Researcher: This site on a Streptomyces anti sigma factor mixes exposed hydrophobic side chains with charged residues and backbone groups that need hydrogen-bond partners. A binder has to cover the greasy surface without stranding the polar atoms.

The target is: MGSSGEAGTLSASPGPPTSALRVLPLTDRPGWQAAGEVSLLTRPAWEQALCHLARSDEETCHLELSAVTFVEVAGVSALAMTAQGIPQGRRIVIEEPPAALRRVLDLFWPGLLTVEVMGR

The starting minibinder, 64 residues long, is: SEIAIEKKGNFIFFFAGDDLLPLNSNLSREELIKKFRAFLRIEGAPEADEISDEEIDERIRKLQ

Predicted complex (target, then binder):
């Protein structure tokens, strides 16, 4: 599975299953919505979404994750590193994430001021 | 998954196969040990509750 950074997934072959992550802009507030899985195979798409958040001129950007069904520690790490790199006057609001995301953030980045988790 | 620790620049990385956790290398020794055990628990590593703090510390120290 060499595909990365695209708006879709490669079709599954007889080998290992593929995973998918779709990222689309929100229509009613600054930010993005994501659907699918955040894993090794989708890491490039995830990191591209995080790059968009980091580059935003908006004081608050939203990351809506209610349709994300899985996130590995590396994916949460990338989010945390991105959030550490934005100016302290900016915020990323994470909406309805998988429970694992909140748990990993709380365990390893408890003082991360640029991130607010909303929902669940 | 195979558990590994690497130091690169100002970071210490904990790996479980392709999964990873980057931490600032200037965290206190006590903090790094606690976070390594927490990482092992999240990853479901069988040694998470068996490995001693001294053994974790030694693995981290060998990277210096």
């Amino acid at each position: 599975m060499g595909s990365s950074g695209e708006a879709g997934t490669l079709s599954a072959s007889p080998g290992p299953p593929t995973s998918a992550l779709r990222v689309l802009p929100l229509t009613d507030r600054p930010g993005w919505q994501a659907a699918g899985e955040v894993s090794l195979l989708t890491r490039p798409a995830w990191e591209q979404a995080l790059c968009h958040l980091a580059r935003s001129d908006e004081e608050t950007c939203h990351l809506e994750l209610s349709a994300v069904t899985f996130v590995e520690v590396a994916g949460v790490s990338a989010l945390a590193m991105t959030a550490q790199g934005i100016p302290q006057g900016r915020r990323i609001v994470i909406e309805e994430p998988p429970a694992a995301l909140r748990r990993v953030l709380d365990l390893f980045w408890p003082g991360l001021l640029t991130v607010e988790v909303m929902g669940r | 998954s195979e558990i590994a620790i690497e130091k690169k620049g100002n970071f210490i990385f904990f790996f479980a196969g392709d999964d990873l956790l980057p931490l600032n290398s200037n965290l206190s020794r006590e903090e790094l040990i606690k976070k390594f055990r927490a990482f092992l628990r999240i990853e479901g590593a069988p040694e998470a509750d068996e490995i001693s703090d001294e053994e974790i510390d030694e693995r981290i120290r060998k990277l210096q």

How do they meet?

Modeller: The structures and binding effects here may be plausible, but all are computed, not measured. The binder's third strand runs along target V73, A74 and S77, its second strand reaches target M81, and its first helix lies against target L107 and F108.

Researcher: Taking the start as the current lead, what does the binder edit P22->A do?

Modeller: It gives a large predicted loss. Proline, in the third strand, rests against target S77 and M81. Alanine gives up that packing, and a new backbone hydrogen bond to S77, plus contact between binder L23 and target W109, apparently cannot compensate.

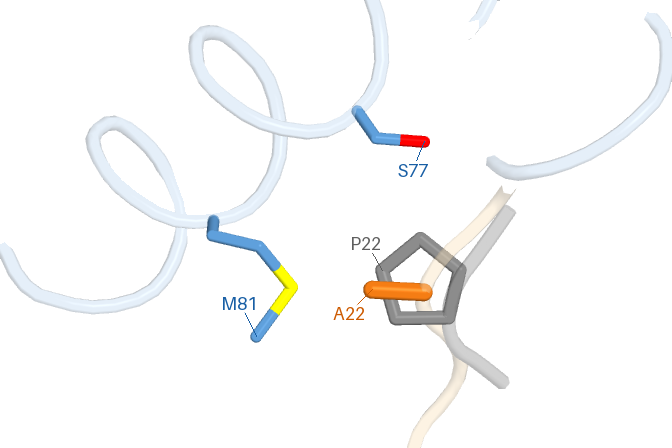
P22->A beside target S77 and M81, with the old side chain gray, the new one orange and target residues blue. In every panel, a dashed line is a polar contact in that particular model; a bond that most other predictions lack is treated as absent in the text.

Researcher: What about L21->Y + F39->L?

Modeller: That variant is expected to be a much weaker binder. In the current lead, binder L21 sits among target V73, F108 and W109, while F39, in the binder's first helix, also meets V73. The variant has no reliable placement. Tyrosine may crowd the patch or leucine may underfill it, but the pair cannot be separated.

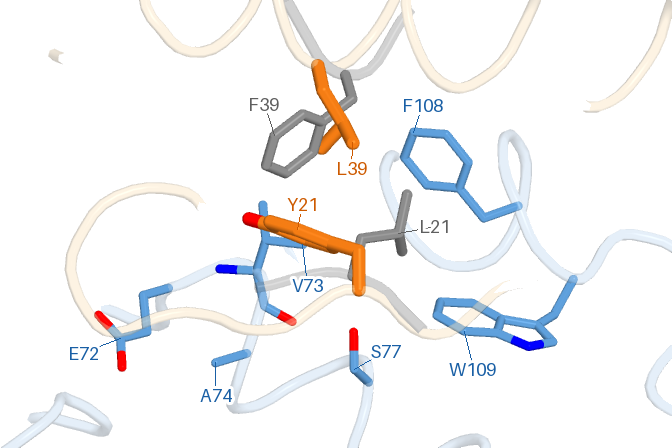
L21->Y + F39->L laid onto the earlier pose, with target V73, F108 and W109.

Researcher: How does D19->K fare?

Modeller: The predicted loss is large. This third-strand aspartate lies near target E72, so a positive charge looks attractive. But it also hydrogen-bonds to the backbone of target V73 and A74. Lysine's side chain cannot accept such bonds, which may be why no clear binding arrangement emerges.

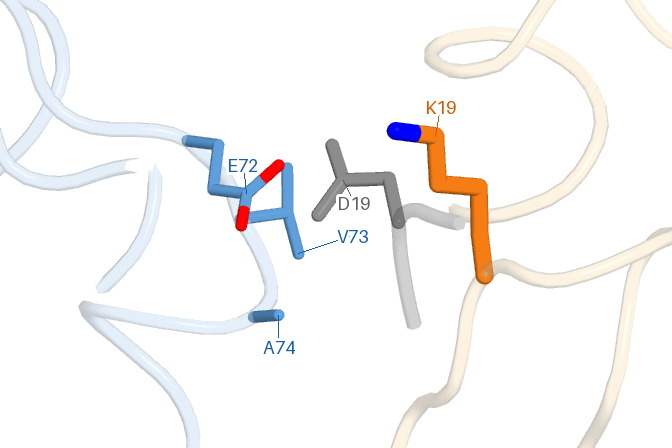
D19->K with target E72, V73 and A74.

Researcher: And D19->Y + P22->L?

Modeller: This is expected to be a far weaker binder, with an uncertain position on the target. It replaces both the carboxylate that bonds to the target backbone and the proline against target S77 and M81, so either edit could be responsible.

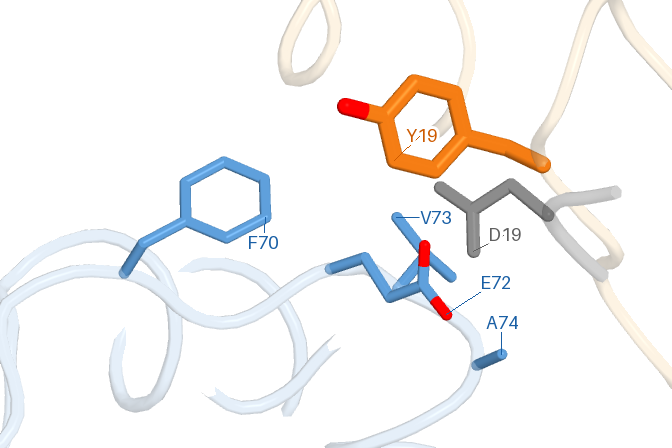
D19->Y laid onto the earlier pose, with target F70, E72, V73 and A74.

Researcher: What happens with D19->H?

Modeller: Another large predicted loss. Histidine removes the like-charge pairing with target E72 and can form hydrogen bonds, yet the complex is poorly defined. Its ring probably cannot reproduce aspartate's geometry against the target backbone.

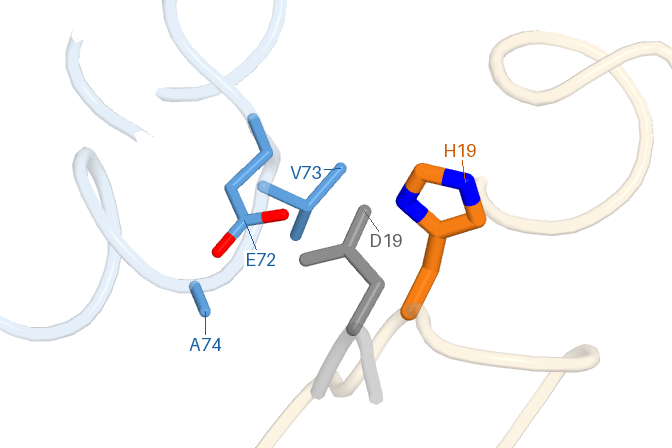
D19->H laid onto the earlier pose, with target E72, V73 and A74.

Researcher: And D19->I?

Modeller: It too is expected to be a much weaker binder, with no dependable fit. Isoleucine could in principle suit target V73, but its side chain makes no hydrogen bonds. Together, these substitutions suggest that aspartate's bonds outweigh any repulsion from target E72.

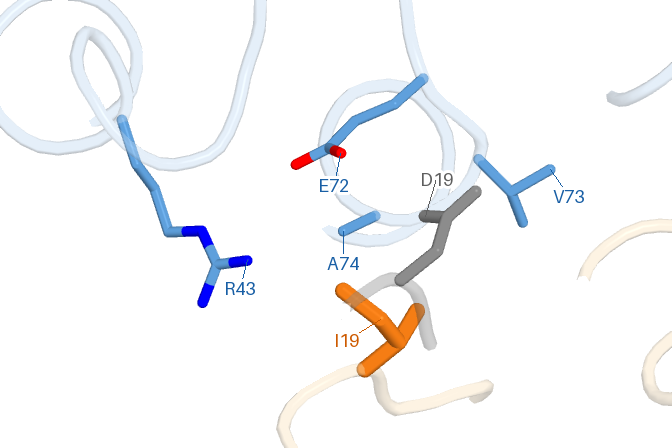
D19->I with target R43, E72, V73 and A74.

Researcher: What does K35->Y do?

Modeller: It brings a large predicted loss. From the first helix, lysine lies along target F108 and donates a hydrogen bond to the backbone of target L107. The tyrosine variant cannot be placed reliably, perhaps because a rigid ring cannot do both jobs.

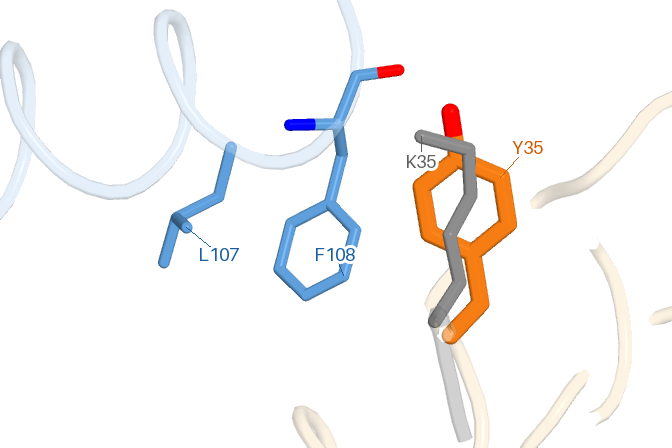
K35->Y laid onto the earlier pose, with target L107 and F108.

Researcher: What about L20->F?

Modeller: That is a large predicted gain, and it becomes the current lead. Leucine's side chain, on the third strand, touches target A74, whereas phenylalanine spreads across R43, A74 and S77. The broader ring plausibly covers this surface better. The backbone bond to target S77 stays, though the one to A74 drops out. Binder K35 shifts its hydrogen bond from target L107 to F108, and binder I42 loses touch with L107.

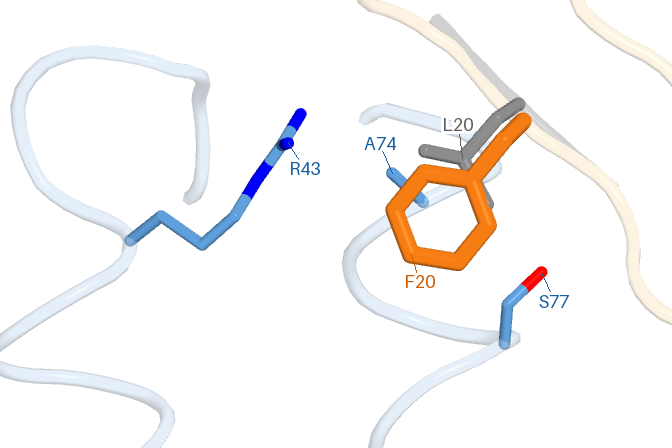
L20->F with target R43, A74 and S77.

Researcher: With F20 carried forward, how does P22->A + L63->V fare?

Modeller: It is expected to be a stronger binder, and both edits enter the current lead. A22 makes a backbone hydrogen bond to target S77 and this time keeps contact with M81. Binder F13 also reaches M81, binder L23 meets target W109, and binder F20 regains the backbone bond to target A74. Position 63, in the binder's third helix, has no consistent target contact before or after. Alanine alone was a predicted loss earlier, so F20 may change how the strand settles, but a contribution from V63 cannot be excluded.

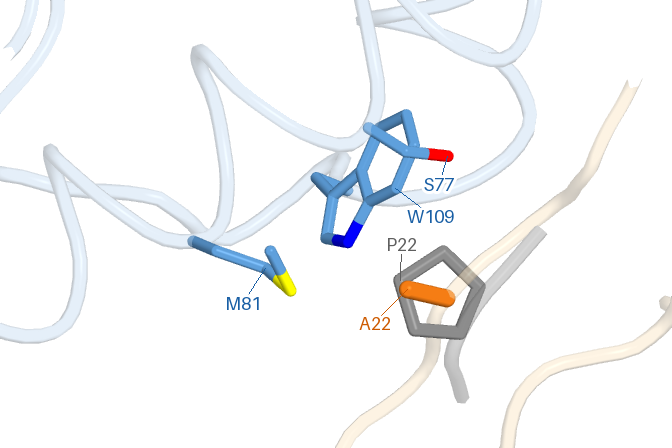
P22->A with target S77, M81 and W109.

Researcher: What comes of F13->Y + L21->S?

Modeller: A large predicted loss, leaving no trustworthy model of the complex. Serine removes most of the hydrocarbon facing target V73, F108 and W109, while tyrosine adds a hydroxyl to the second-strand ring beside target M81. Either could disturb nonpolar packing.

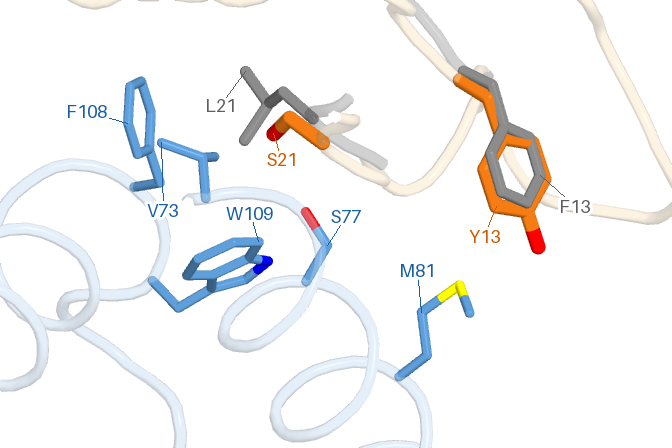
F13->Y + L21->S laid onto the earlier pose, with target V73, M81, F108 and W109.

Researcher: And D19->Y + L23->V?

Modeller: The pair is expected to make a much weaker binder, and its placement is unresolved. Losing aspartate's bonds to the target backbone would fit the earlier trials, although shortening the third-strand leucine that meets target W109 may also matter.

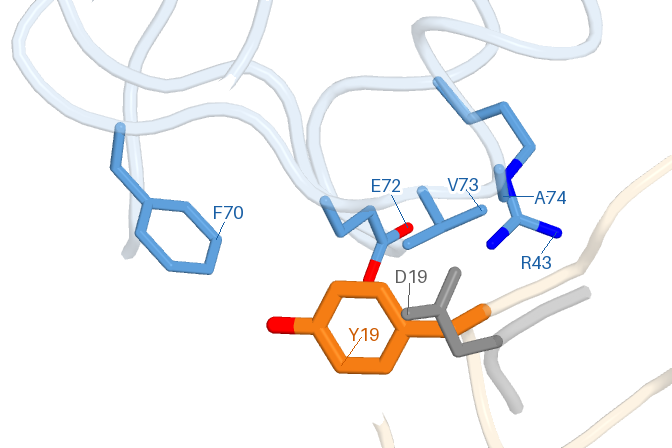
D19->Y laid onto the earlier pose, with target E72, V73 and A74.

Researcher: How about D18->H?

Modeller: Predicted binding is essentially unchanged, so the current lead stays. Either residue in this binder loop touches target L40 and bonds to target R43 through its own backbone, an interaction that presumably depends little on the side chain.

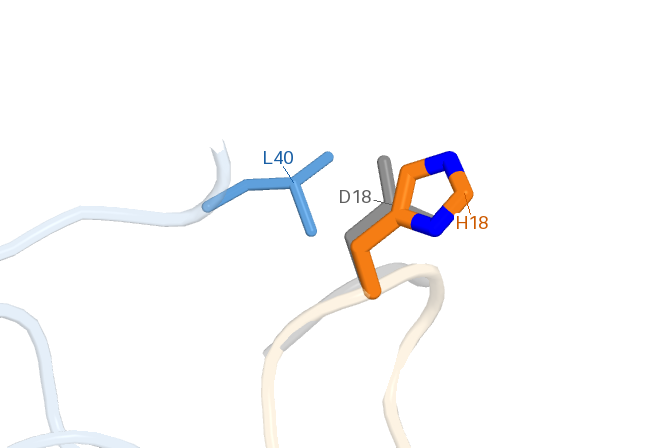
D18->H with target L40.

Researcher: What does L21->Q + A38->E do?

Modeller: The result is a large predicted loss, with no settled binding position. Binder L21 faces the hydrophobic patch, and A38, in the binder's first helix, touches target F108. Burying an amide or a charge there is probably costly, though this trial isolates neither.

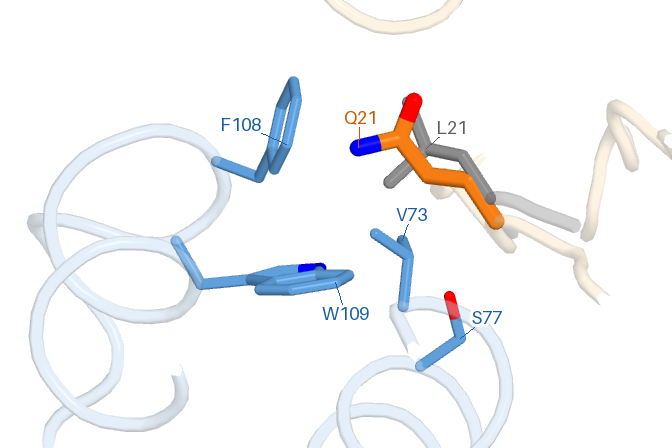
L21->Q laid onto the earlier pose, with target V73, S77, F108 and W109.

Researcher: And A38->L?

Modeller: It is expected to bind about as well as the current lead and is not kept. Leucine retains the contact with target F108 and adds L107. There seems to be room for it, but the extra contact brings no evident benefit.

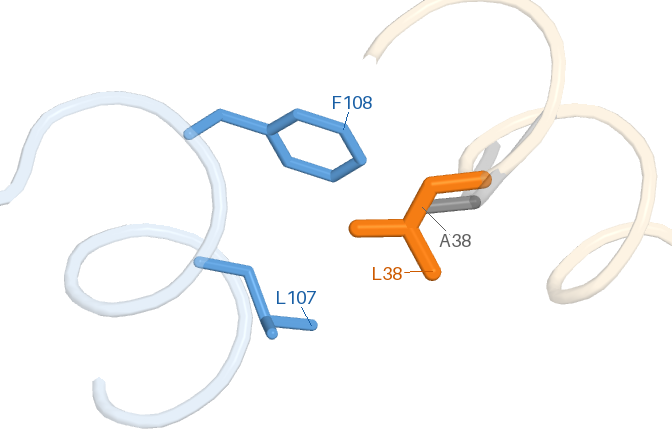
A38->L with target L107 and F108.

Researcher: What happens with L21->N?

Modeller: A much weaker binder is expected, with no convincing fit. Asparagine is close to leucine in size but polar, so this single edit suggests that target V73, F108 and W109 need a hydrophobic partner here.

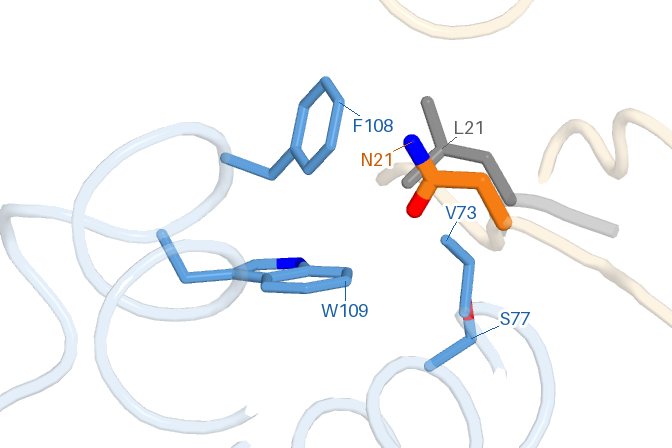
L21->N laid onto the earlier pose, with target V73, S77, F108 and W109.

Researcher: How does E43->L fare?

Modeller: There is no appreciable predicted change, and the current lead stands. The first-helix glutamate only grazes target V73, and leucine makes no lasting contact, so the position appears peripheral.

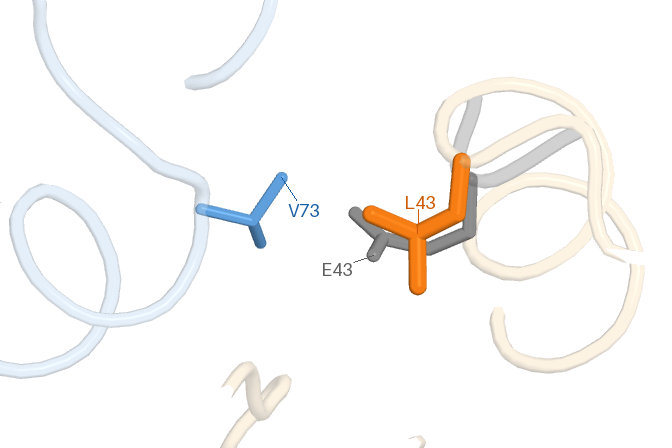
E43->L with target V73.

Researcher: Which design ranks highest overall?

Modeller: The one carrying L20->F + P22->A + L63->V. It is expected to be a much stronger binder than the start, and its interface is modelled with confidence.

Its sequence is: SEIAIEKKGNFIFFFAGDDFLALNSNLSREELIKKFRAFLRIEGAPEADEISDEEIDERIRKVQ

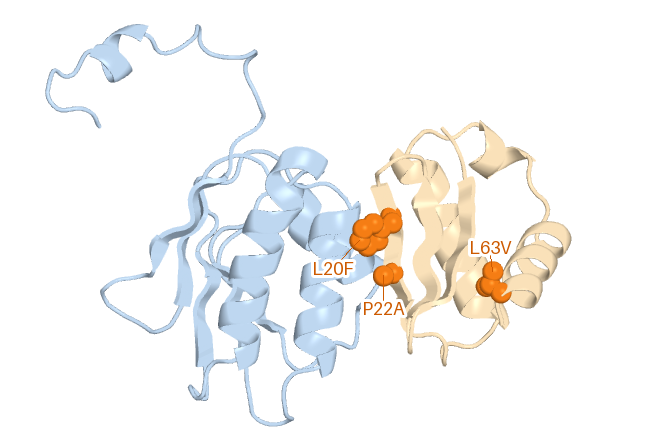
The whole final complex, with the target pale blue, the binder pale orange and side chains that differ from the start as orange spheres.

Researcher: What does this target want from a binder?

Modeller: The predictions favor a third strand that combines hydrogen bonding with hydrophobic cover. On the binder, that means aspartate at 19 for the backbone of target V73 and A74, phenylalanine at 20 across target R43, A74 and S77, and leucine at 21 against target V73, F108 and W109. Binder A22 is favored only in the design that also has F20 and V63. Around this core, binder F11 and F13 cover target M81, binder L23 meets target W109, and binder K35 offers target F108 both packing and a hydrogen bond.

Binder positions 18, 38 and 43 tolerate the single edits tried, without predicted gain. The predictions argue against making binder position 21 polar, putting tyrosine at 35, or replacing D19 merely because a like charge sits nearby.